# Substitutions in a minibinder against an XRE family regulator

The target is a transcriptional regulator of the XRE family from Paracoccaceae.

Target sequence: MDNPRSVSDLGEILRQSRRSQKLTQAALAERAGVQAHHISNIENGVTNPKVVTVFALLAALNLDWRITPRTAGAGIEDIF

Starting binder: SSSSLSEEEQTRRFQRNLEKIEELLEEMEEAAEGDGEESKKKLKKIAKKLEKNIEELLELGDGNVEDFLKIINKLIDALDAAEKIEKKN

Predicted starting complex, target first:
């Protein structure tokens, strides 16, 4: 997952990942164990969810939150 | 199940983790100003401490994603700075 700068950027990344897997918001919500309206609010950047909720969504989408430089070709592993 | 901790203690632990992360980011910026083997070794050590402190912050479970993103963006800014110095060497 790219490094989001804001809650809105995070929501857009989650939406794009969900849509790329051809999942509805309801299907993702069921998989993640959250309510579907929470998915909609998070994806639209209108709520500031708990970190545990966001990690449940990432897990349901098979995403890892990677901390990388904005140049994408150089991560923390590249420095070390 | 951190319900055995008081609300005050949970807040203190969260704040201590934030302060530690901020200290480590400052150390990373300083190390990134140097070059060579010692700076590289120092940056590696600091990065591992940051990952550990971020994991501890997540285990507390109290943070909202906006505060977490502020920390991650500061870390990425420090990594970007370190990367540019590494390229010079």
């Amino acid at each position: 997952m790219d490094n989001p700068r804001s809650v809105s950027d995070l929501g857009e990344i989650l939406r794009q990942s969900r849509r790329s897997q051809k999942l509805t918001q309801a299907a993702l919500a069921e998989r993640a164990g959250v309510q579907a309206h929470h998915i909609s609010n998070i994806e639209n950047g209108v709520t500031n969810p708990k970190v545990v909720t966001v990690f449940a969504l990432l897990a349901a989408l098979n995403l890892d939150w990677r901390i990388t430089p904005r140049t994408a070709g150089a991560g923390i592993e590249d420095i070390f | 199940s951190s319900s055995s901790l008081s609300e005050e203690e949970q807040t203190r632990r969260f704040q201590r983790n934030l302060e530690k992360i901020e200290e480590l980011l400052e150390e990373m910026e300083e190390a990134a100003e140097g070059d060579g083997e010692e700076s590289k070794k120092k940056l590696k050590k600091i990065a591992k401490k940051l990952e550990k402190n971020i994991e501890e912050l997540l285990e507390l479970g109290d943070g909202n994603v906006e505060d977490f993103l502020k920390i991650i963006n500061k870390l990425i800014d420090a990594l970007d700075a370190a990367e540019k110095i590494e390229k010079k060497n």

All structures and effects described here are computed, and none has been confirmed by experiment.

## The face around target Phe55, Trp65 and Ile67

In the first round, p.Ser2Asn + p.Asn17Met + p.Ile54Lys greatly raises predicted affinity. Binder Asn17, in helix 1, has no stable contact, whereas Met17 lies against target Phe55, Trp65 and Ile67, a nonpolar patch suited to its flexible, oily side chain. The pose shifts: binder Gln10, Arg13 and Phe14 reach target Phe55, while helix 2 gives up contacts with target Phe55 and Phe80. Positions 2 and 54 make no lasting contact before or after, so Met17 is the likeliest contributor, though it is not tested alone. This design becomes the running best.

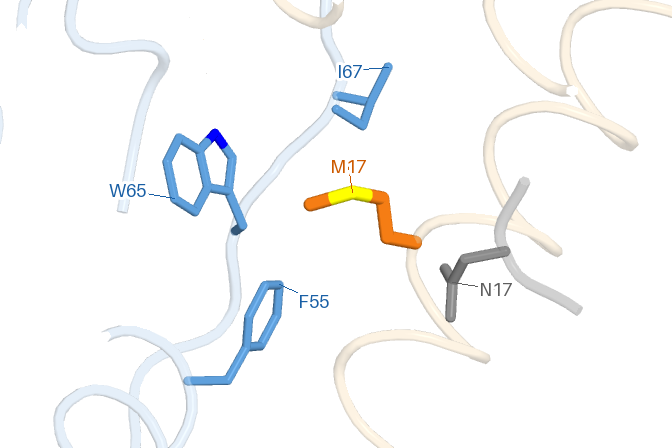
Binder p.Asn17Met beside target Phe55, Trp65 and Ile67, with the old binder laid onto the new pose, the old side chain gray, the new one orange and target residues blue. Here and below, any dashes link polar atoms that lie close in one sampled model; the text counts only contacts that most of the models share.

For this binder, p.Asp62Gly + p.Phe68Leu + p.Leu69Phe severely hinders predicted binding. In the running best, binder loop residue Asp62 only grazes the target, but in helix 3 Phe68 rests on target Val51, Phe55 and Trp65, and Leu69 on target Pro4, Ser6, Val7 and Trp65. The variant yields no reliable pose, so its contacts cannot be read. Shrinking one nonpolar side chain while enlarging its neighbour may spoil the fit, and glycine may loosen the loop. The running best stands.

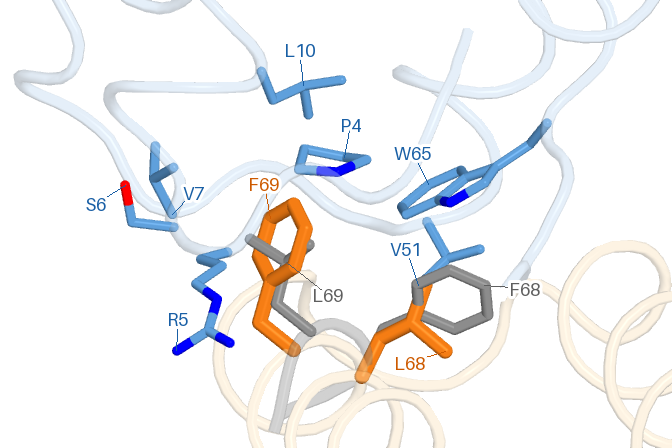
Binder p.Leu69Phe and p.Phe68Leu, with target residues including Pro4, Val7, Val51 and Trp65.

The next round, p.Arg13Phe + p.Gly61Leu, points to a large gain in predicted affinity. Binder Arg13 lies on target Phe55, Leu58 and Ala59, hydrogen-bonds to Asn62 and the Leu63 backbone, and forms a salt bridge with Asp64. Phe13 trades these polar links for ring packing against target Phe55, Leu58 and Trp65. In binder helix 2, Gly61 only brushes target Val51, whereas Leu61 reaches Phe55. Binder Leu5 also settles on target Phe55, Ala56 and Ala59. Fuller burial of this nonpolar face plausibly explains the gain, and both substitutions pass into the new running best.

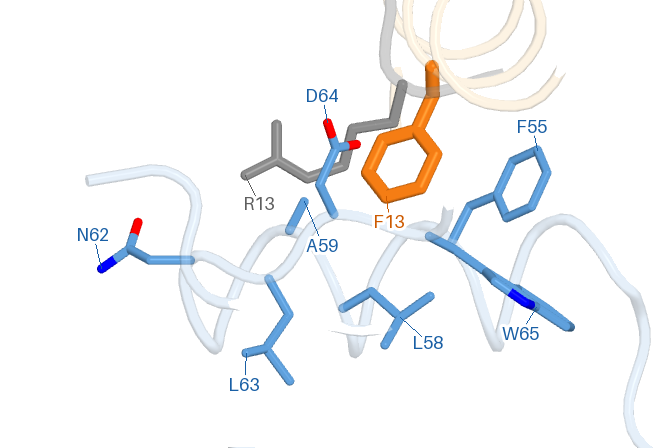
Binder p.Arg13Phe amid target Phe55, Leu58, Ala59, Asp64 and Trp65.

Were the binder to take on p.Leu61Trp + p.Asn73Gln, the expected result would be a loss of binding. Trp61 extends the binder's contact from target Phe55 to Val51 and Val52, but binder Leu5 leaves target Phe55 and Ala56. In helix 3, Asn73 hydrogen-bonds to target Arg70 and the Arg5 backbone, while the longer Gln73 hardly engages either. Crowding by the indole or loss of these bonds could be responsible. Neither substitution is kept.

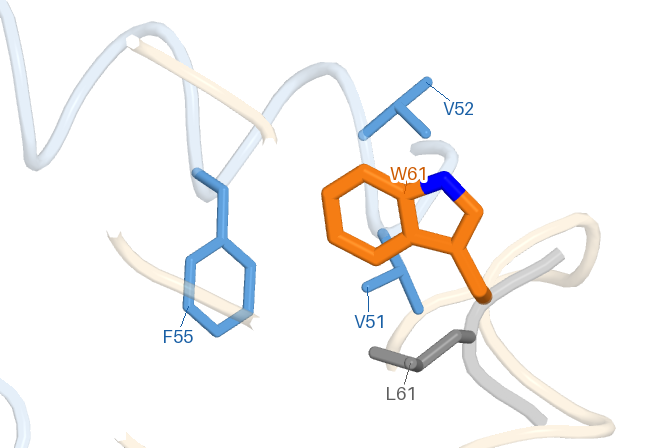
Binder p.Leu61Trp next to target Val51, Val52 and Phe55.

## The target loops at Asn48 and Pro69

If the binder receives p.Lys20Asp + p.Asn64Asp + p.Val65Leu, predicted binding goes down sharply. In binder helix 1, Lys20 touches target Pro69; Asp20 instead pairs with target Arg66, while binder Glu19 loses its own bridge to that arginine. Binder loop residue Asn64 hydrogen-bonds to target Lys50 and the Asn48 backbone; Asp64 replaces these bonds with a salt bridge to Lys50. At the start of helix 3, Val65 sits against target Leu10, Pro49 and Val54, and Leu65 adds Val7 and Trp65. The new contacts may come at the expense of established ones, and the variant is dropped.

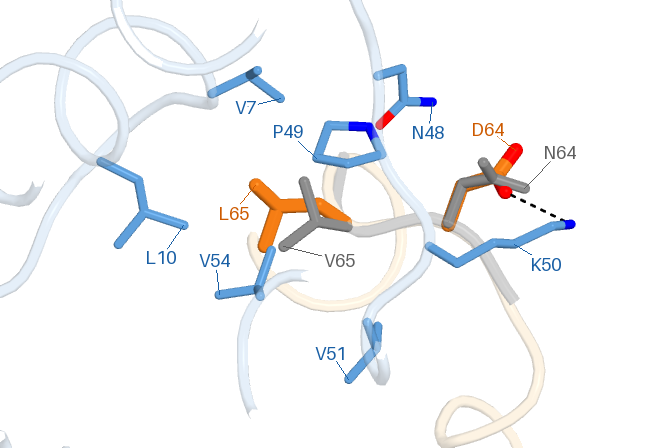
Binder p.Val65Leu and p.Asn64Asp, with target Val7, Leu10, Asn48, Pro49, Lys50 and Val54.

The combination p.Leu5Met + p.Glu66Gln + p.Leu79Met greatly lowers predicted affinity. In the binder's N-terminal loop, Met5 fails to keep the hold of Leu5 on target Phe55, Ala56 and Ala59. In helix 3, Gln66 retains the contacts of Glu66 with target Val7 and Asn48, and Met79, like Leu79, lies on target Ile67, Thr68 and Pro69. Binder Met17 loses its backbone hydrogen bond to target Ile67. The uncovered patch at position 5 is a plausible cost, though not an isolated one. The running best is retained.

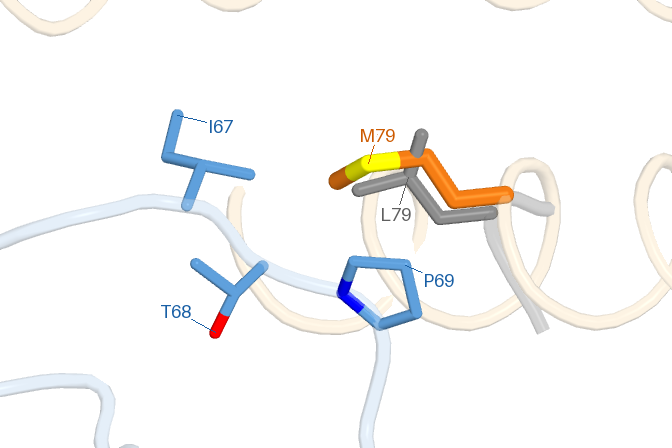
Binder p.Leu79Met against target Ile67, Thr68 and Pro69.

## The binder's N-terminal loop and helix 3

For this binder, p.Ser3Ala + p.Ala47Leu is predicted to hinder binding strongly. Binder Ser3 skims target Arg31, Ala32, Gly33 and Ala56, whereas Ala3, lacking the hydroxyl, rests on Arg31. Position 47, in helix 2, has no stable target contact with either side chain. Binder Leu5 loses target Ala56, Phe13 loses target Leu58, and Arg16 loses its salt bridge to target Asp64. The effect may therefore be indirect, through the seating of helix 1. Both substitutions are discarded.

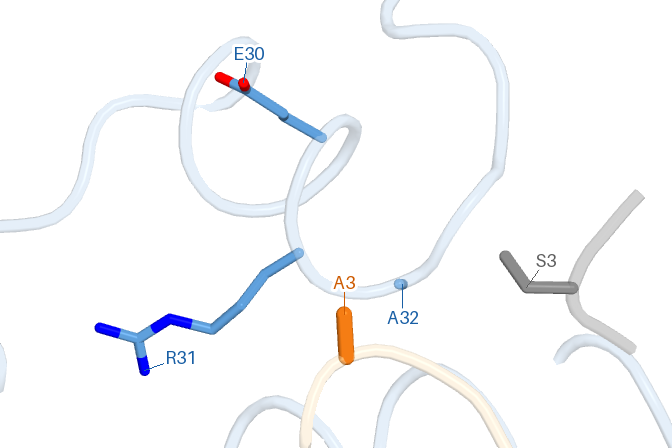
Binder p.Ser3Ala near target Glu30, Arg31 and Ala32, with the old binder laid onto the new pose.

With p.Ser3Ala + p.Leu79Met, the prediction is a large loss of affinity. Binder Ala3 now only grazes target Arg31, and Met79 keeps the partners of Leu79. Binder Arg16 again parts from target Asp64, and Met17 loses its backbone bond to target Ile67. Contacts at the substituted sites explain little, and the running best is unchanged.

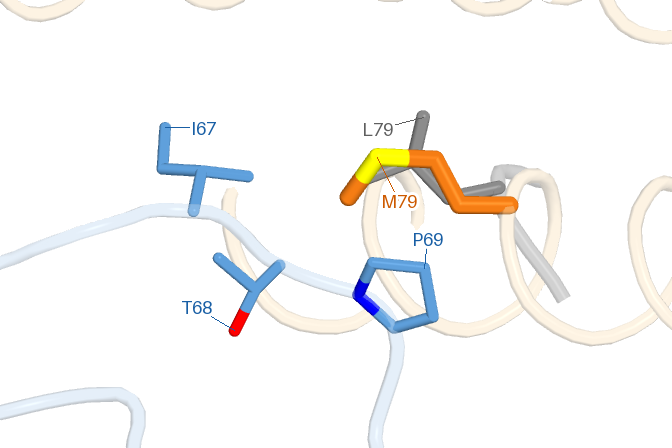
Binder p.Leu79Met alongside target Ile67, Thr68 and Pro69.

## Helix 1 and the target segment from Asp64 to Pro69

Were the binder to adopt p.Lys20Asp + p.Leu79Met, modelled binding would weaken. Binder Asp20 leaves target Pro69 for a salt bridge with Arg66 and a hydrogen bond to the Ile67 backbone, while Met79 stays where leucine sits. Binder Met17, however, loses both its packing on target Phe55 and its backbone bond to target Ile67. The new charge pair seems insufficient compensation, and the variant is set aside.

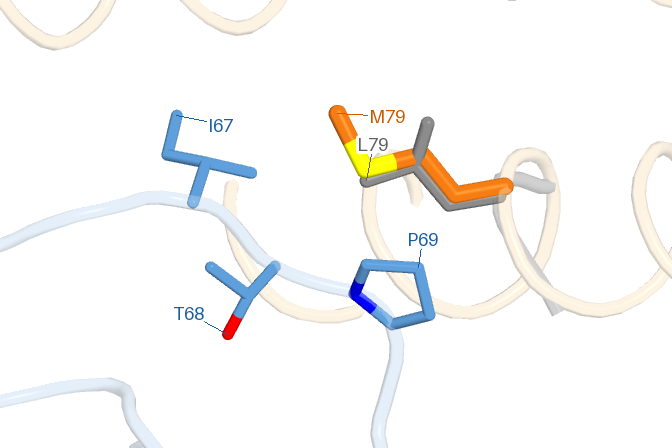
Binder p.Leu79Met with target Ile67, Thr68 and Pro69.

If p.Gln10Ile + p.Asn64Asp is introduced, predicted binding falls steeply. Binder Gln10 rests on target Val52; Ile10 moves to target Phe55, and binder Leu5 loses Phe55, Ala56 and Ala59 on the target. Isoleucine suits a nonpolar surface but may compete with Leu5 for it. Binder Asp64 forms a salt bridge with target Lys50 and hydrogen-bonds to Asn48, but gives up the asparagine's packing on Pro49 and Lys50. Neither is carried forward.

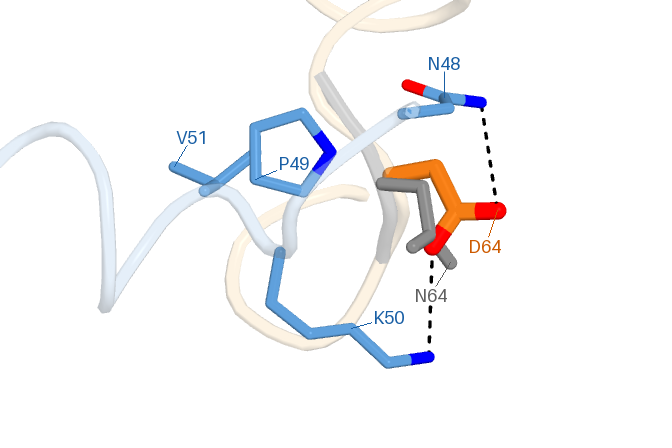
Binder p.Asn64Asp beside target Asn48, Pro49, Lys50 and Val51.

The pair p.Phe13Lys + p.Leu79Met lowers predicted affinity. Binder Lys13 abandons the ring's packing on target Phe55, Leu58 and Trp65 for a salt bridge with target Asp64, which binder Arg16 loses. Met79 keeps its partners and adds target Ile76. Together with the earlier replacement of arginine, this suggests that position 13 is better used for nonpolar burial than for charge pairing, although neither comparison isolates it. The running best keeps Phe13 and Leu79.

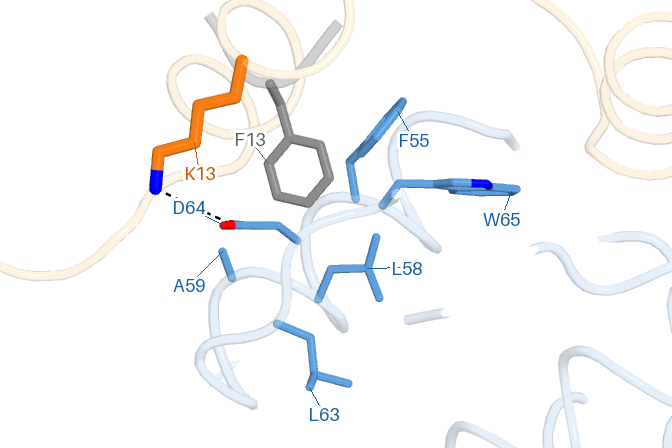
Binder p.Phe13Lys among target Phe55, Leu58, Asp64 and Trp65.

## The edge near target Ala32

For this binder, p.Ser3Ala + p.Ser4Gly markedly hinders predicted binding. Both binder serines touch the target only lightly, around Ala32 and Ala56, and their replacements merely brush target Ala32 and Gly33. Farther away, binder Glu19 loses its bridge to target Arg66, and Asn73 its bond to the target Arg5 backbone. Removing hydroxyls and adding flexibility might unsettle the loop, but such faint contacts do not account for the size of the loss. The serines stay.

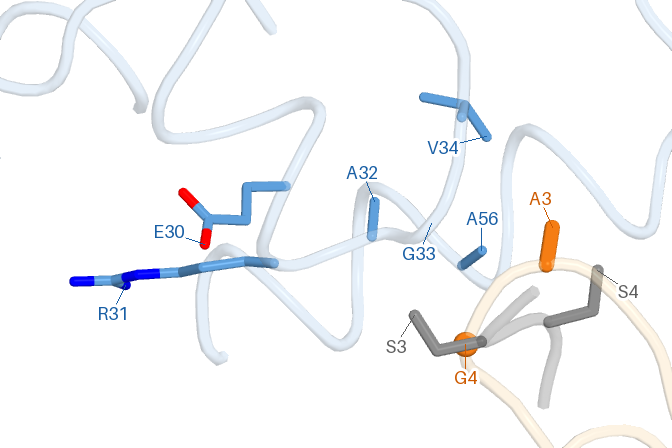
Binder p.Ser3Ala and p.Ser4Gly near target Arg31, Ala32, Gly33 and Ala56.

## The pocket at target Leu10 and the surrounding surface

The prediction for p.Asn53Asp + p.Val65Leu is a large drop in affinity. Binder position 53, in helix 2, has no lasting target contact in either form. Leu65 keeps the backbone bonds of Val65 to target Asn48 and Pro49 and also reaches Val7 and Trp65, yet binder Met17 loses target Phe55 and its backbone bond to Ile67. The larger side chain may wedge the binder out of register, though an effect of Asp53 cannot be excluded. The running best is unaltered.

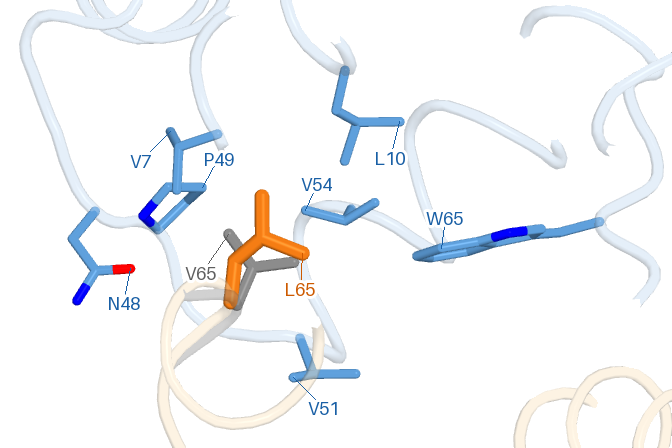
Binder p.Val65Leu among target Val7, Leu10, Pro49, Val54 and Trp65.

Were the binder to carry p.Gln10Ile + p.Val65Leu, the computed result would be a severe loss of binding. Binder Ile10 keeps target Val52 and adds Phe55, which binder Leu5 relinquishes. Leu65 again spreads to target Val7 and Trp65, and the backbone bond from binder Met17 to target Ile67 disappears. Both side chains appear to gain contacts by disturbing others, and neither is kept.

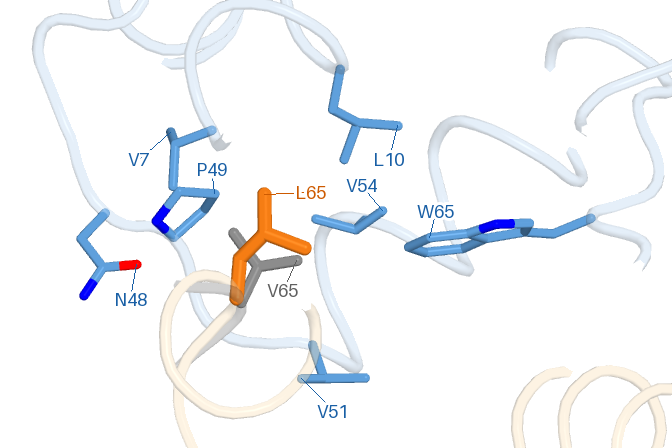
Binder p.Val65Leu with target Val7, Leu10, Asn48, Pro49 and Trp65.

If the binder takes p.Gln10Ile + p.Lys20Asp + p.Leu79Met, predicted binding goes down greatly. Binder Asp20 pairs with target Arg66, and Met79 matches the contacts of leucine. Ile10 covers target Val52, Phe55 and Ala56, while binder Leu5 loses its whole patch. The loss is milder with p.Lys20Asp + p.Leu79Met alone, so Ile10 appears costly in this background, perhaps by displacing Leu5. The variant is rejected.

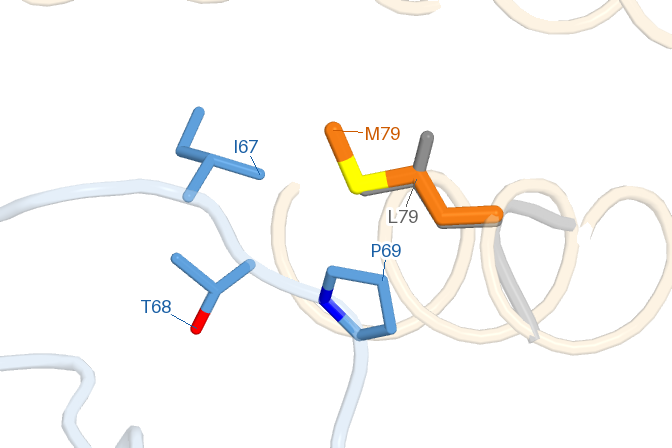
Binder p.Leu79Met facing target Ile67, Thr68 and Pro69.

The combination p.Val65Leu + p.Leu79Met sharply lowers predicted affinity. Binder Leu65 once more adds target Val7 and Trp65, and Met79 gains no partner. Binder Phe14 reaches target Phe55 as Leu5 leaves it, and Met17 loses its backbone bond to target Ile67. Every variant with Leu65 fares much worse, consistent with a pocket sized for valine. The running best remains in place.

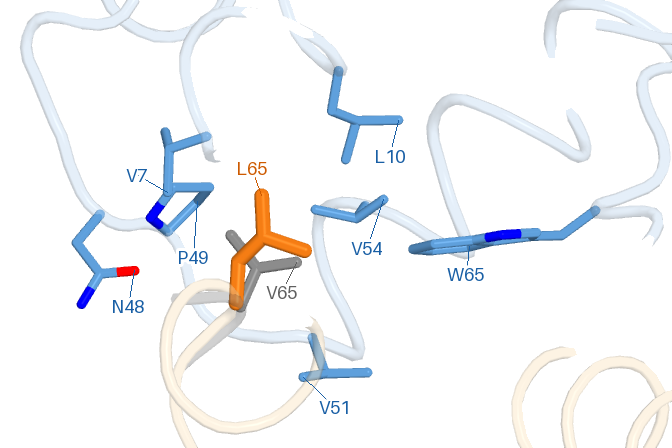
Binder p.Val65Leu against target Val7, Leu10, Pro49, Val54 and Trp65.

## The assembled interface

The best design overall comes from the third round and carries p.Ser2Asn + p.Arg13Phe + p.Asn17Met + p.Ile54Lys + p.Gly61Leu. It is predicted to bind far better than the starting design, with a confidently modelled interface.

Final binder: SNSSLSEEEQTRFFQRMLEKIEELLEEMEEAAEGDGEESKKKLKKIAKKLEKNKEELLELLDGNVEDFLKIINKLIDALDAAEKIEKKN

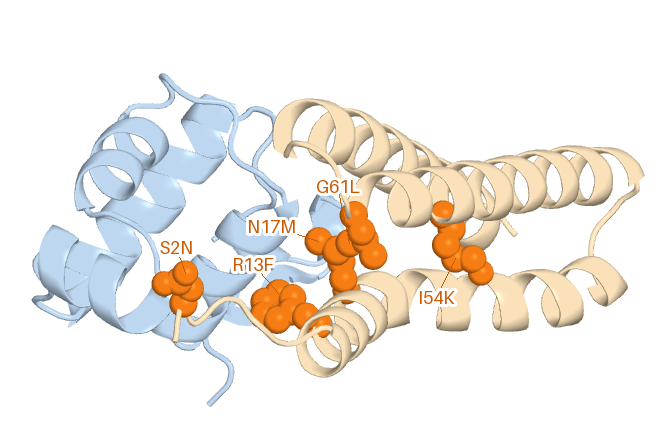
The whole final complex, with the target pale blue, the binder pale orange and side chains that differ from the start as orange spheres.

The predictions favor nonpolar coverage of target Phe55, Trp65 and Ile67. On the binder, this means aromatic rings at 13 and 68, methionine at 17, and leucine at 5, 61 and 69. Compact Val65 suits the pocket by target Leu10 and Pro49, while Ile21, Ile72, Leu75 and Leu79 cover target Ile67.

Around this core, the favored design has polar anchors. Binder Gly63, Asn64, Val65 and Glu66 hydrogen-bond to the target from Asn48 to Val51, and the Met17 backbone bonds to target Ile67. Binder Arg16 pairs with target Asp64 and Glu19 with target Arg66, while Asn73, Asp77 and Asp80 engage target Arg70.

The predictions disfavor binder variants with extra bulk at 65, tryptophan at 61, isoleucine at 10, lysine at 13, aspartate at 20 or 64, methionine at 5 or 79, or loss of Ser3. Because these substitutions occur only in combinations, individual blame remains uncertain. The recurring thing to avoid is a new contact or salt bridge that displaces existing packing and backbone hydrogen bonds.